A leucine set among charged and polar side chains marks the binding site on this target, a transcription regulator from Bifidobacterium. The binder is a helical miniprotein of 92 residues. All structures and effects on binding described here come from computation, not from experiment.

Target sequence: MRLVLQQMTYFVAVVEEGTFLRAAERCNISQSAISQQIKALEGRLGVPLLRRSGRGFELTEAGEYFYNRSRSLLRSVDTLTKRTREIGDQAHSSLAVGYLHLSARLNSCKR

Starting binder: GPPPPTTPEEMLAWAERIARELIADNAPEVHEQPKELLEGVEQLRDAKKTEPPERYERLARMLLKSLESLRARLKAFKEAGMTPEEQAAALQ

Predicted structure:
């Protein structure tokens, strides 16, 4: 099974924002799209990460684990990107522009 | 057509009206999205004191635009002769 980094980013945004509406705004996608992406992620994992609670949701135990580990992994992706750019900037400034584009896509959901 | 709403409260009222109309006028198979968006309206109203005013307005506008788009999509599906099951699948 292969996880998609973008779905991890959406899930982290949902947890941090507390509602699908705010997470969708942060990530520049519709509320229905982010809701469906979270359902798809749960389907890939075979377990729920969220459960309904009142008008909103709560994290399941699996959701708490996945959130905490996903935050760490996404920070590592950011570090990889920054270190790669730093190593390349003195030799190949034009090549670093491509990584800025990729990083912007992965970071569209950050606060 | 009438001018668009100018305050977040007007946007939320209009969004709520659209959501309830979509639920009332369409089959249960397509109720998931308008119900989720209606919950979003209710959650945003509850958060008025804690949301920065500029973001509150952006979120209200986003809800209204989402419901207007959903209404247009469901209208098009029905004009195309799609069954409720086909409409629900297309919304996924």
């Amino acid at each position: 099974m292969r996880l998609v980094l973008q779905q991890m980013t959406y899930f982290v945004a949902v947890v941090e924002e507390g509602t699908f509406l705010r997470a969708a705004e942060r990530c520049n996608i519709s509320q229905s799209a982010i809701s469906q992406q979270i359902k798809a992620l749960e389907g890939r994992l075979g377990v729920p990460l969220l459960r309904r609670s009142g008008r909103g949701f709560e994290l399941t135990e699996a959701g708490e684990y996945f959130y905490n580990r996903s935050r760490s992994l996404l920070r590592s992706v950011d570090t990889l990107t920054k270190r790669t750019r730093e190593i390349g900037d003195q030799a190949h400034s034009s090549l670093a522009v491509g990584y800025l584009h990729l990083s912007a896509r992965l970071n569209s959901c950050k606060r | 057509g009438p001018p668009p709403p100018t305050t977040p409260e007007e946007m939320l009222a209009w969004a709520e009206r659209i959501a309830r109309e979509l639920i009332a006028d369409n089959a249960p198979e397509v109720h998931e999205q308008p119900k989720e968006l209606l919950e979003g309206v209710e959650q945003l109203r509850d958060a008025k004191k804690t949301e920065p005013p500029e973001r509150y307005e952006r979120l209200a506008r986003m809800l209204l635009k989402s419901l207007e788009s959903l209404r247009a999509r469901l209208k098009a599906f029905k004009e195309a002769g799609m069954t409720p099951e086909e409409q629900a699948a297309a919304l996924q």

That leucine is the target's L21, and the binder meets it with L44, L59, M62 and L63. The binder's second helix also faces the target's Q31, S32, K39, R52 and R55, while its third lies against the target's R22 and E25. Both chains have an R55. Every replacement is made in the binder and compared with the best design so far.

Q: In the binder's second helix, L37 rests against the target's Q31, while Q43 touches the target's T19 and hydrogen-bonds to the backbone of its R55. What does L37S+Q43W do?

A: The variant is predicted to bind far worse, and the model cannot place it reliably. Serine may leave a gap, or tryptophan may be too bulky for glutamine's polar niche. The trial cannot separate these possibilities.

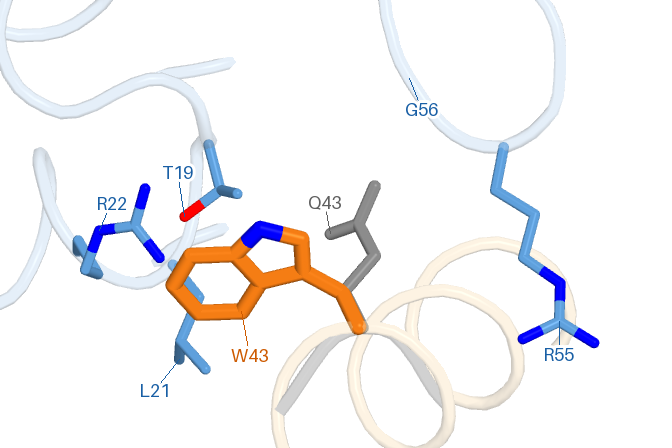
Q43W laid onto the earlier design's pose near the target's T19 and R55, with the old side chain gray, the new one orange and target residues blue. Each close-up shows one of several predicted models, with close polar atoms joined by dashes; a bond that most other predictions lack is treated as absent in the text.

Q: The binder's loop residue E51 forms a salt bridge with the target's R22, and R71, in its third helix, has no lasting target contact. How does E51D+R71E fare?

A: It comes out ahead in the prediction, and both replacements are carried forward. D51 keeps the bridge and also nestles against R22, E71 stays clear of the target, and the binder's Q43 gains contact with the target's R55. The shorter acid may fit R22 more snugly, or the added negative charge may suit an arginine-rich site. Neither replacement can take the credit alone.

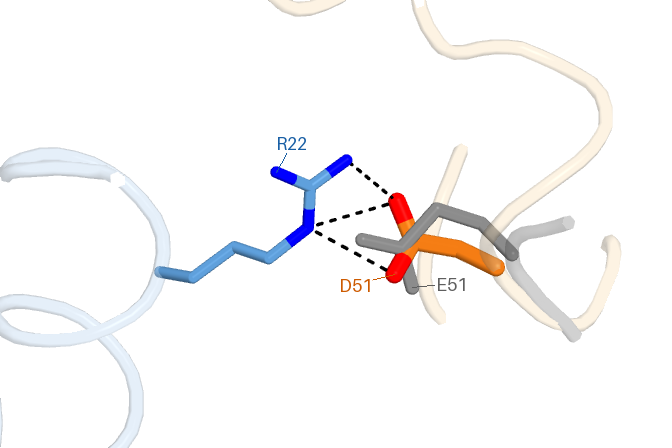
E51D beside the target's R22.

Q: E42, in the binder's second helix, now lies against the target's R55. What follows from E42L?

A: Predicted binding is much weaker, with no dependable placement on the target. Leucine offers the arginine no polar partner, which may matter, though the contacts do not explain so large a loss.

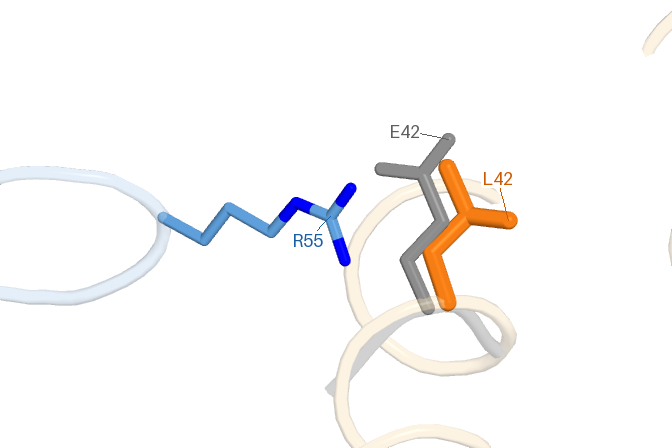
E42L laid onto the earlier design's pose, by the target's R55.

Q: The binder's D51 holds the target's R22 in a salt bridge, and its last residue, Q92, grazes the target's Q36. What about D51Y+Q92H?

A: This pair falls far behind in the prediction, and its position on the target is uncertain. Tyrosine cannot supply the charge that paired with R22, a plausible cause, but histidine may also contribute.

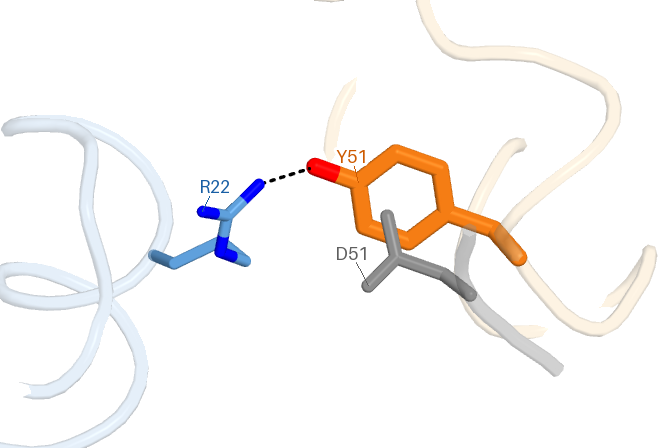
D51Y next to the target's R22.

Q: What happens with E42P, at the binder's helical position that leans on the target's R55?

A: It is predicted to bind worse. Proline still touches that arginine, but the binder's Q43 trades its packing there for contact with the target's T19. Proline lacks a polar side chain and may distort the helix. Why it costs less than leucine is unclear.

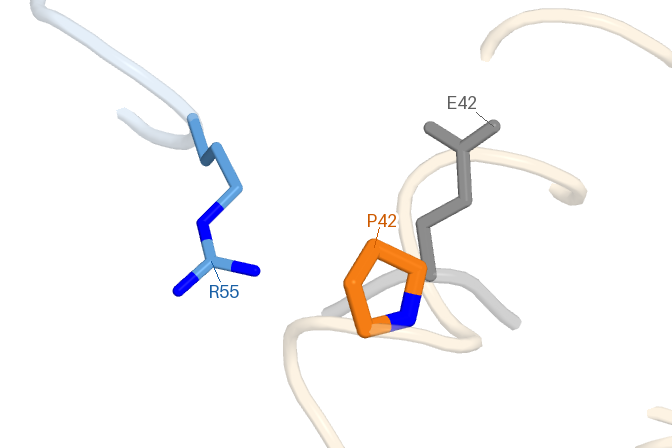
E42P alongside the target's R55.

Q: A47, in the binder's second helix, only brushes the target's R22, and L91, in its fourth, makes a backbone hydrogen bond with the target's Q36. What is the effect of A47Y+L91K?

A: The design is predicted to bind more weakly. Y47 remains a glancing contact and K91 has no steady partner. The binder's E32 loses its salt bridge to the target's K39, while Q43 picks up the target's T19. The ring seems to add little as polar links give way, but either replacement could be responsible.

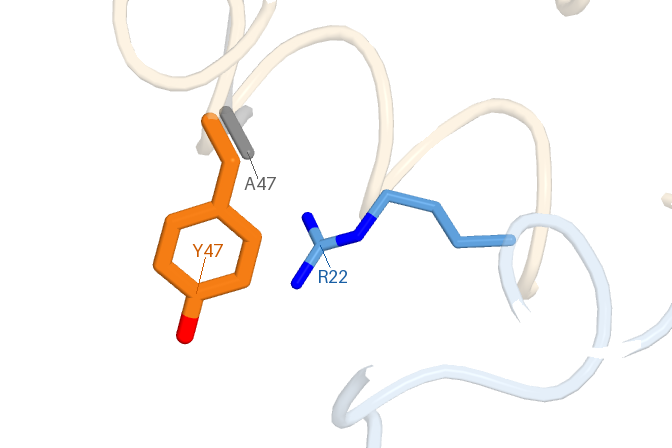
A47Y near the target's R22.

Q: M62, in the binder's third helix, fits against the target's L21, A24, E25 and S30. How does M62Y compare?

A: It comes out far behind in the prediction. Tyrosine keeps L21, A24 and E25 and hydrogen-bonds to the target's backbone at I29 and Q31. However, the binder's E36 loses its links to the target's S35 and K39, and Q43 no longer packs with the target's R55. The rigid ring probably shifts the binder where flexible methionine could adapt, so the new bonds come at a cost elsewhere.

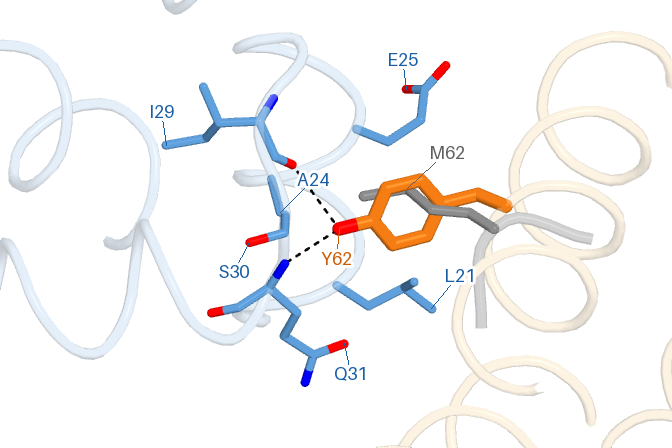
M62Y among the target's L21, A24, E25, I29, S30 and Q31.

Q: The binder's Q43 touches the target's R55 and bonds to its backbone. The binder's own R55, in the third helix, forms salt bridges with the target's E17 and E25 and lies against its R22, bonding to that backbone despite their like charges. What does Q43Y+R55D do?

A: Much worse binding is predicted, and no trustworthy arrangement emerges. Aspartate would face two acidic residues, and tyrosine may crowd the space glutamine filled. Either could be enough.

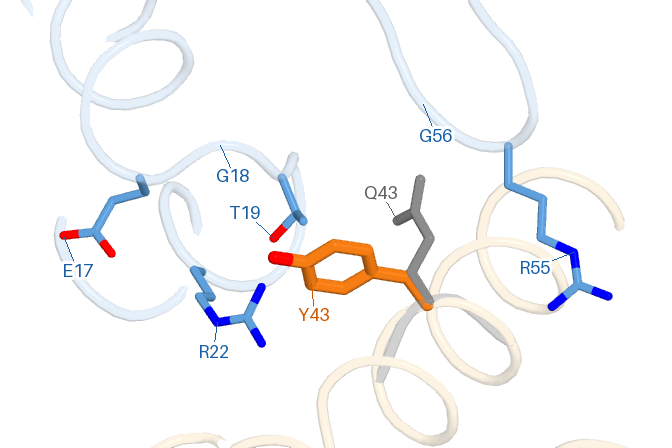
Q43Y laid onto the earlier design's pose, near the target's E17, T19, R22 and R55.

Q: G40, in the binder's second helix, makes only faint contact with the target's L21 and Q31. What comes of G40S?

A: The variant is predicted to bind more tightly and becomes the best design so far. S40 hydrogen-bonds to the target's Q31. The binder's Q33 gains a hydrogen bond to the target's S32, although E36 loses its backbone bond to Q31. Serine seems small enough to fit while supplying a polar partner, and it may also steady the helix relative to glycine.

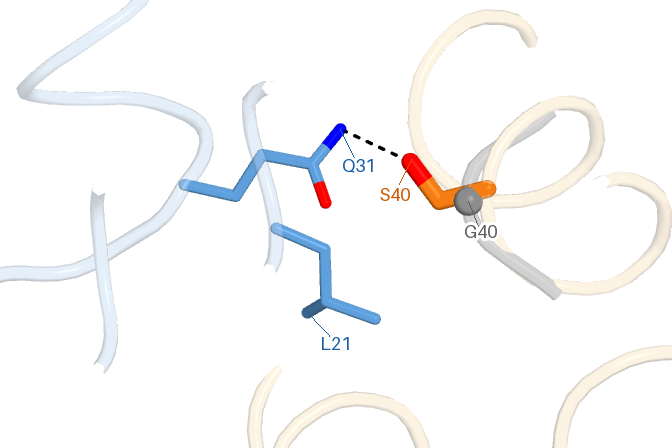
G40S with the target's L21 and Q31.

Q: The binder's R55 ties together the target's E17, R22 and E25. How does R55M fare by itself?

A: It is predicted to bind far more weakly, and the model finds no convincing complex. Methionine is long but cannot form salt bridges. Their loss apparently outweighs any relief from removing a positive charge beside the target's R22.

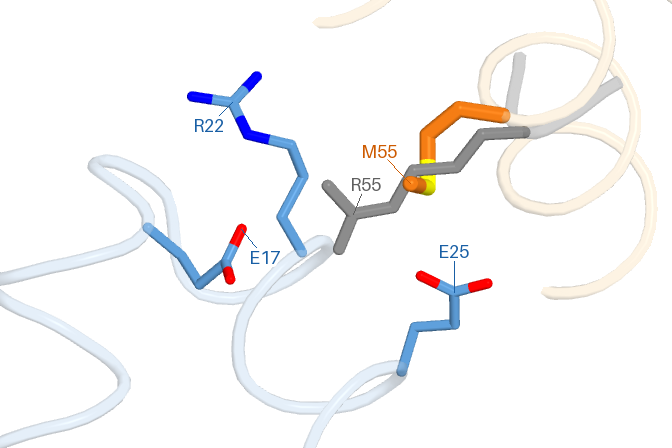
R55M laid onto the earlier design's pose, among the target's E17, R22 and E25.

Q: S66, in the binder's third helix, has no consistent contact with the target. What does S66E change?

A: This design is predicted to bind better, and the replacement is kept. E66 lies against the target's S30 and Q31 and hydrogen-bonds to the backbone of Q31 and S32, as well as to the S32 side chain. The binder's Q33 gives up its own bond to S32. Glutamate probably reaches the start of a target helix, where free backbone NH groups welcome a negative charge.

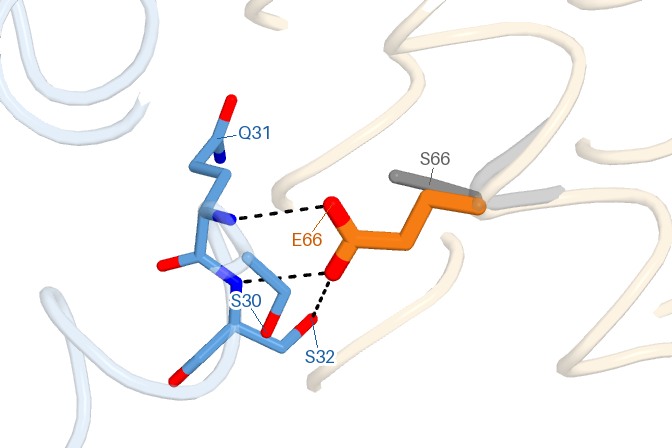
S66E beside the target's S30, Q31 and S32.

Q: By now the binder's E42 only skims the target's R55. What is the result of E42Q?

A: Predicted binding is essentially unchanged, so E42 stays. Glutamine makes the same light contact. Together with the leucine and proline trials, this suggests that a polar side chain suits the position and that charge is dispensable, at least in this design.

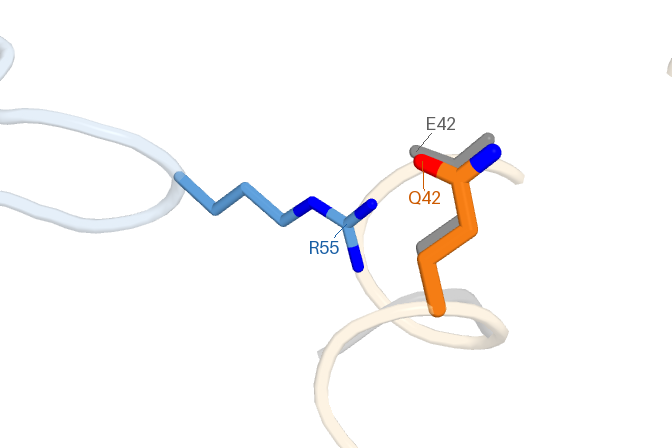
E42Q by the target's R55.

Q: Q33, in the binder's second helix, touches the target's S32, and the binder's R55 still bridges the target's E17 and E25. What about Q33L+R55M?

A: The prediction puts it far behind. L33 still touches S32, but M55 keeps only a packing contact with E25, and the binder's E66 slips off the target's S30. Since R55M was costly alone, the missing salt bridges are the likely cause. The effect of Q33L remains unknown.

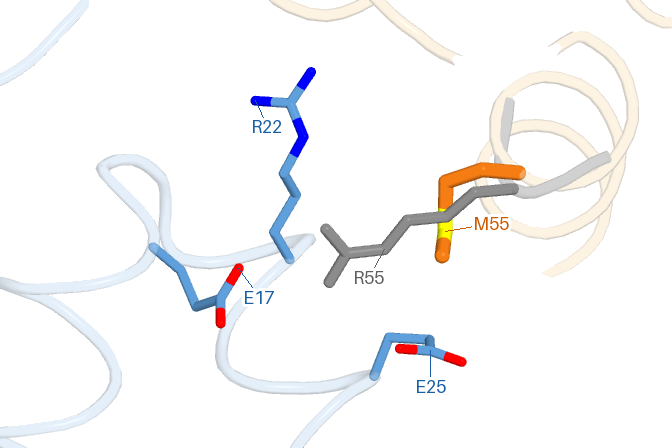
R55M with the target's E17, R22 and E25.

Q: The binder's E66 lies along the target's S30 and Q31 and hydrogen-bonds to its Q31 and S32. How does E66F compare?

A: It is predicted to bind much worse. Phenylalanine touches S30 and Q31 but makes none of the hydrogen bonds. The binder's L44 and M62 also lose the target's L21, and M62 loses S30. The ring seems both to leave polar groups unpartnered and to disturb the hydrophobic patch.

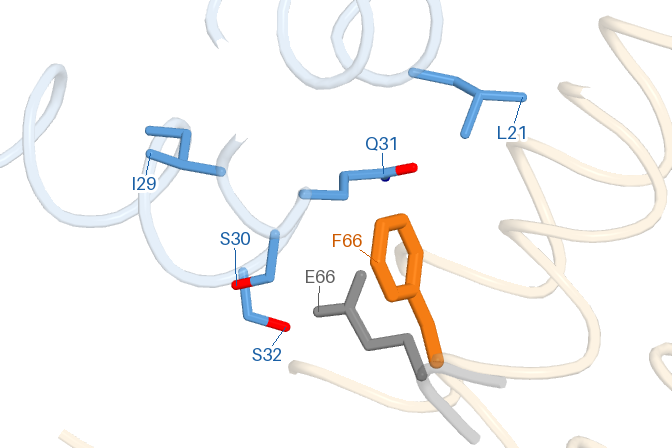
E66F near the target's L21, I29, S30, Q31 and S32.

Q: What does E66T do to the same binder position, facing the target's S30, Q31 and S32?

A: Far weaker binding is predicted. Threonine holds no steady contact, the binder's Q33 leaves the target's S32, and E36 loses its hydrogen bond to the target's S35. Like the original serine, threonine is polar but probably too short to reach.

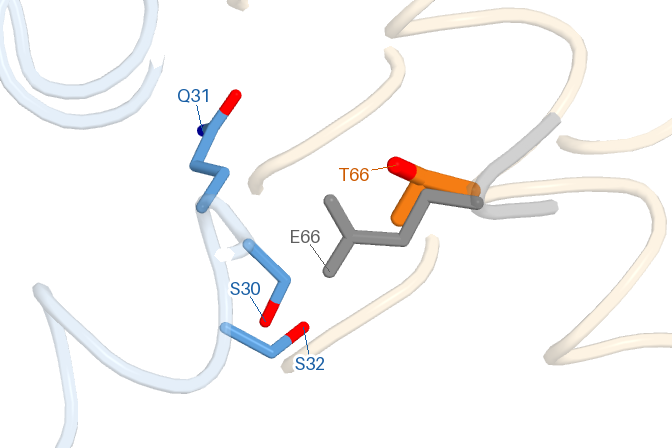
E66T facing the target's S30, Q31 and S32.

Q: With the binder's Q33 against the target's S32, and its R55 paired with the target's E17 and E25, how does Q33H+R55E fare?

A: It comes out well behind, a large predicted loss. H33 touches the target's S32 and Q36, and E55 forms a salt bridge with the target's R22, but the bridges to E17 and E25 are gone. Satisfying R22 probably cannot make up for placing an acid near those glutamates, though histidine's share is unknown.

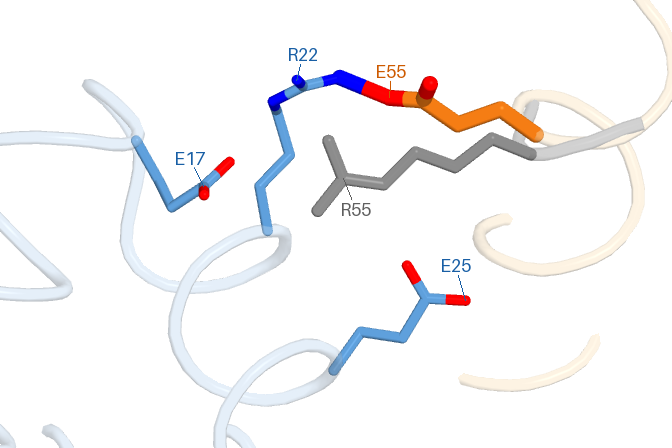
R55E among the target's E17, R22 and E25.

The best design overall carries G40S+E51D+S66E+R71E. It is predicted to bind far better than the starting binder, and its interface is modelled with confidence.

Final binder: GPPPPTTPEEMLAWAERIARELIADNAPEVHEQPKELLESVEQLRDAKKTDPPERYERLARMLLKELESLEARLKAFKEAGMTPEEQAAALQ

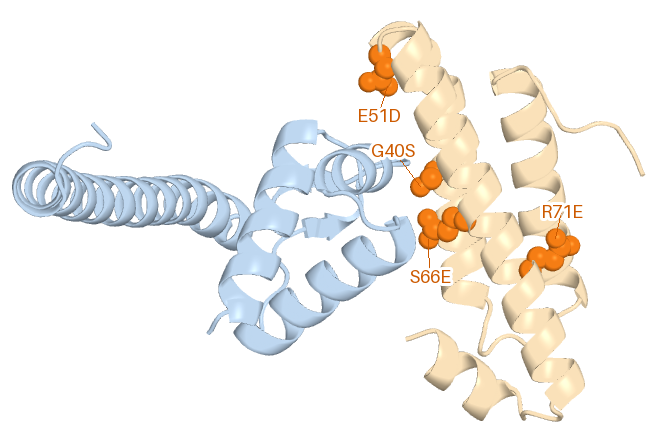
The whole final complex, with the target pale blue, the binder pale orange and the side chains that differ from the start as orange spheres.

The predictions favor a hydrophobic cluster around the target's L21, ringed by polar side chains of the right length. The binder's L44, L59, M62 and L63 form that cluster, with flexible methionine preferred to tyrosine at 62. Around it, they favor arginine at binder position 55 for the target's E17 and E25, glutamate at 66 for the backbone at Q31 and S32, and a small hydroxyl side chain at 40 for Q31. An acid at 51 for the target's R22 and glutamine at 43 also look suitable, although both positions were changed only in pairs. Position 42 accepts glutamate or glutamine. The binder's E32, E36, E39, D46 and R58 supply further salt bridges but were never varied.

The predictions disfavor methionine or an acid at binder position 55, a short or aromatic side chain at 66, and leucine or proline at 42. Every variant that added tyrosine, phenylalanine or tryptophan fell behind in predicted binding, though several carried a second replacement.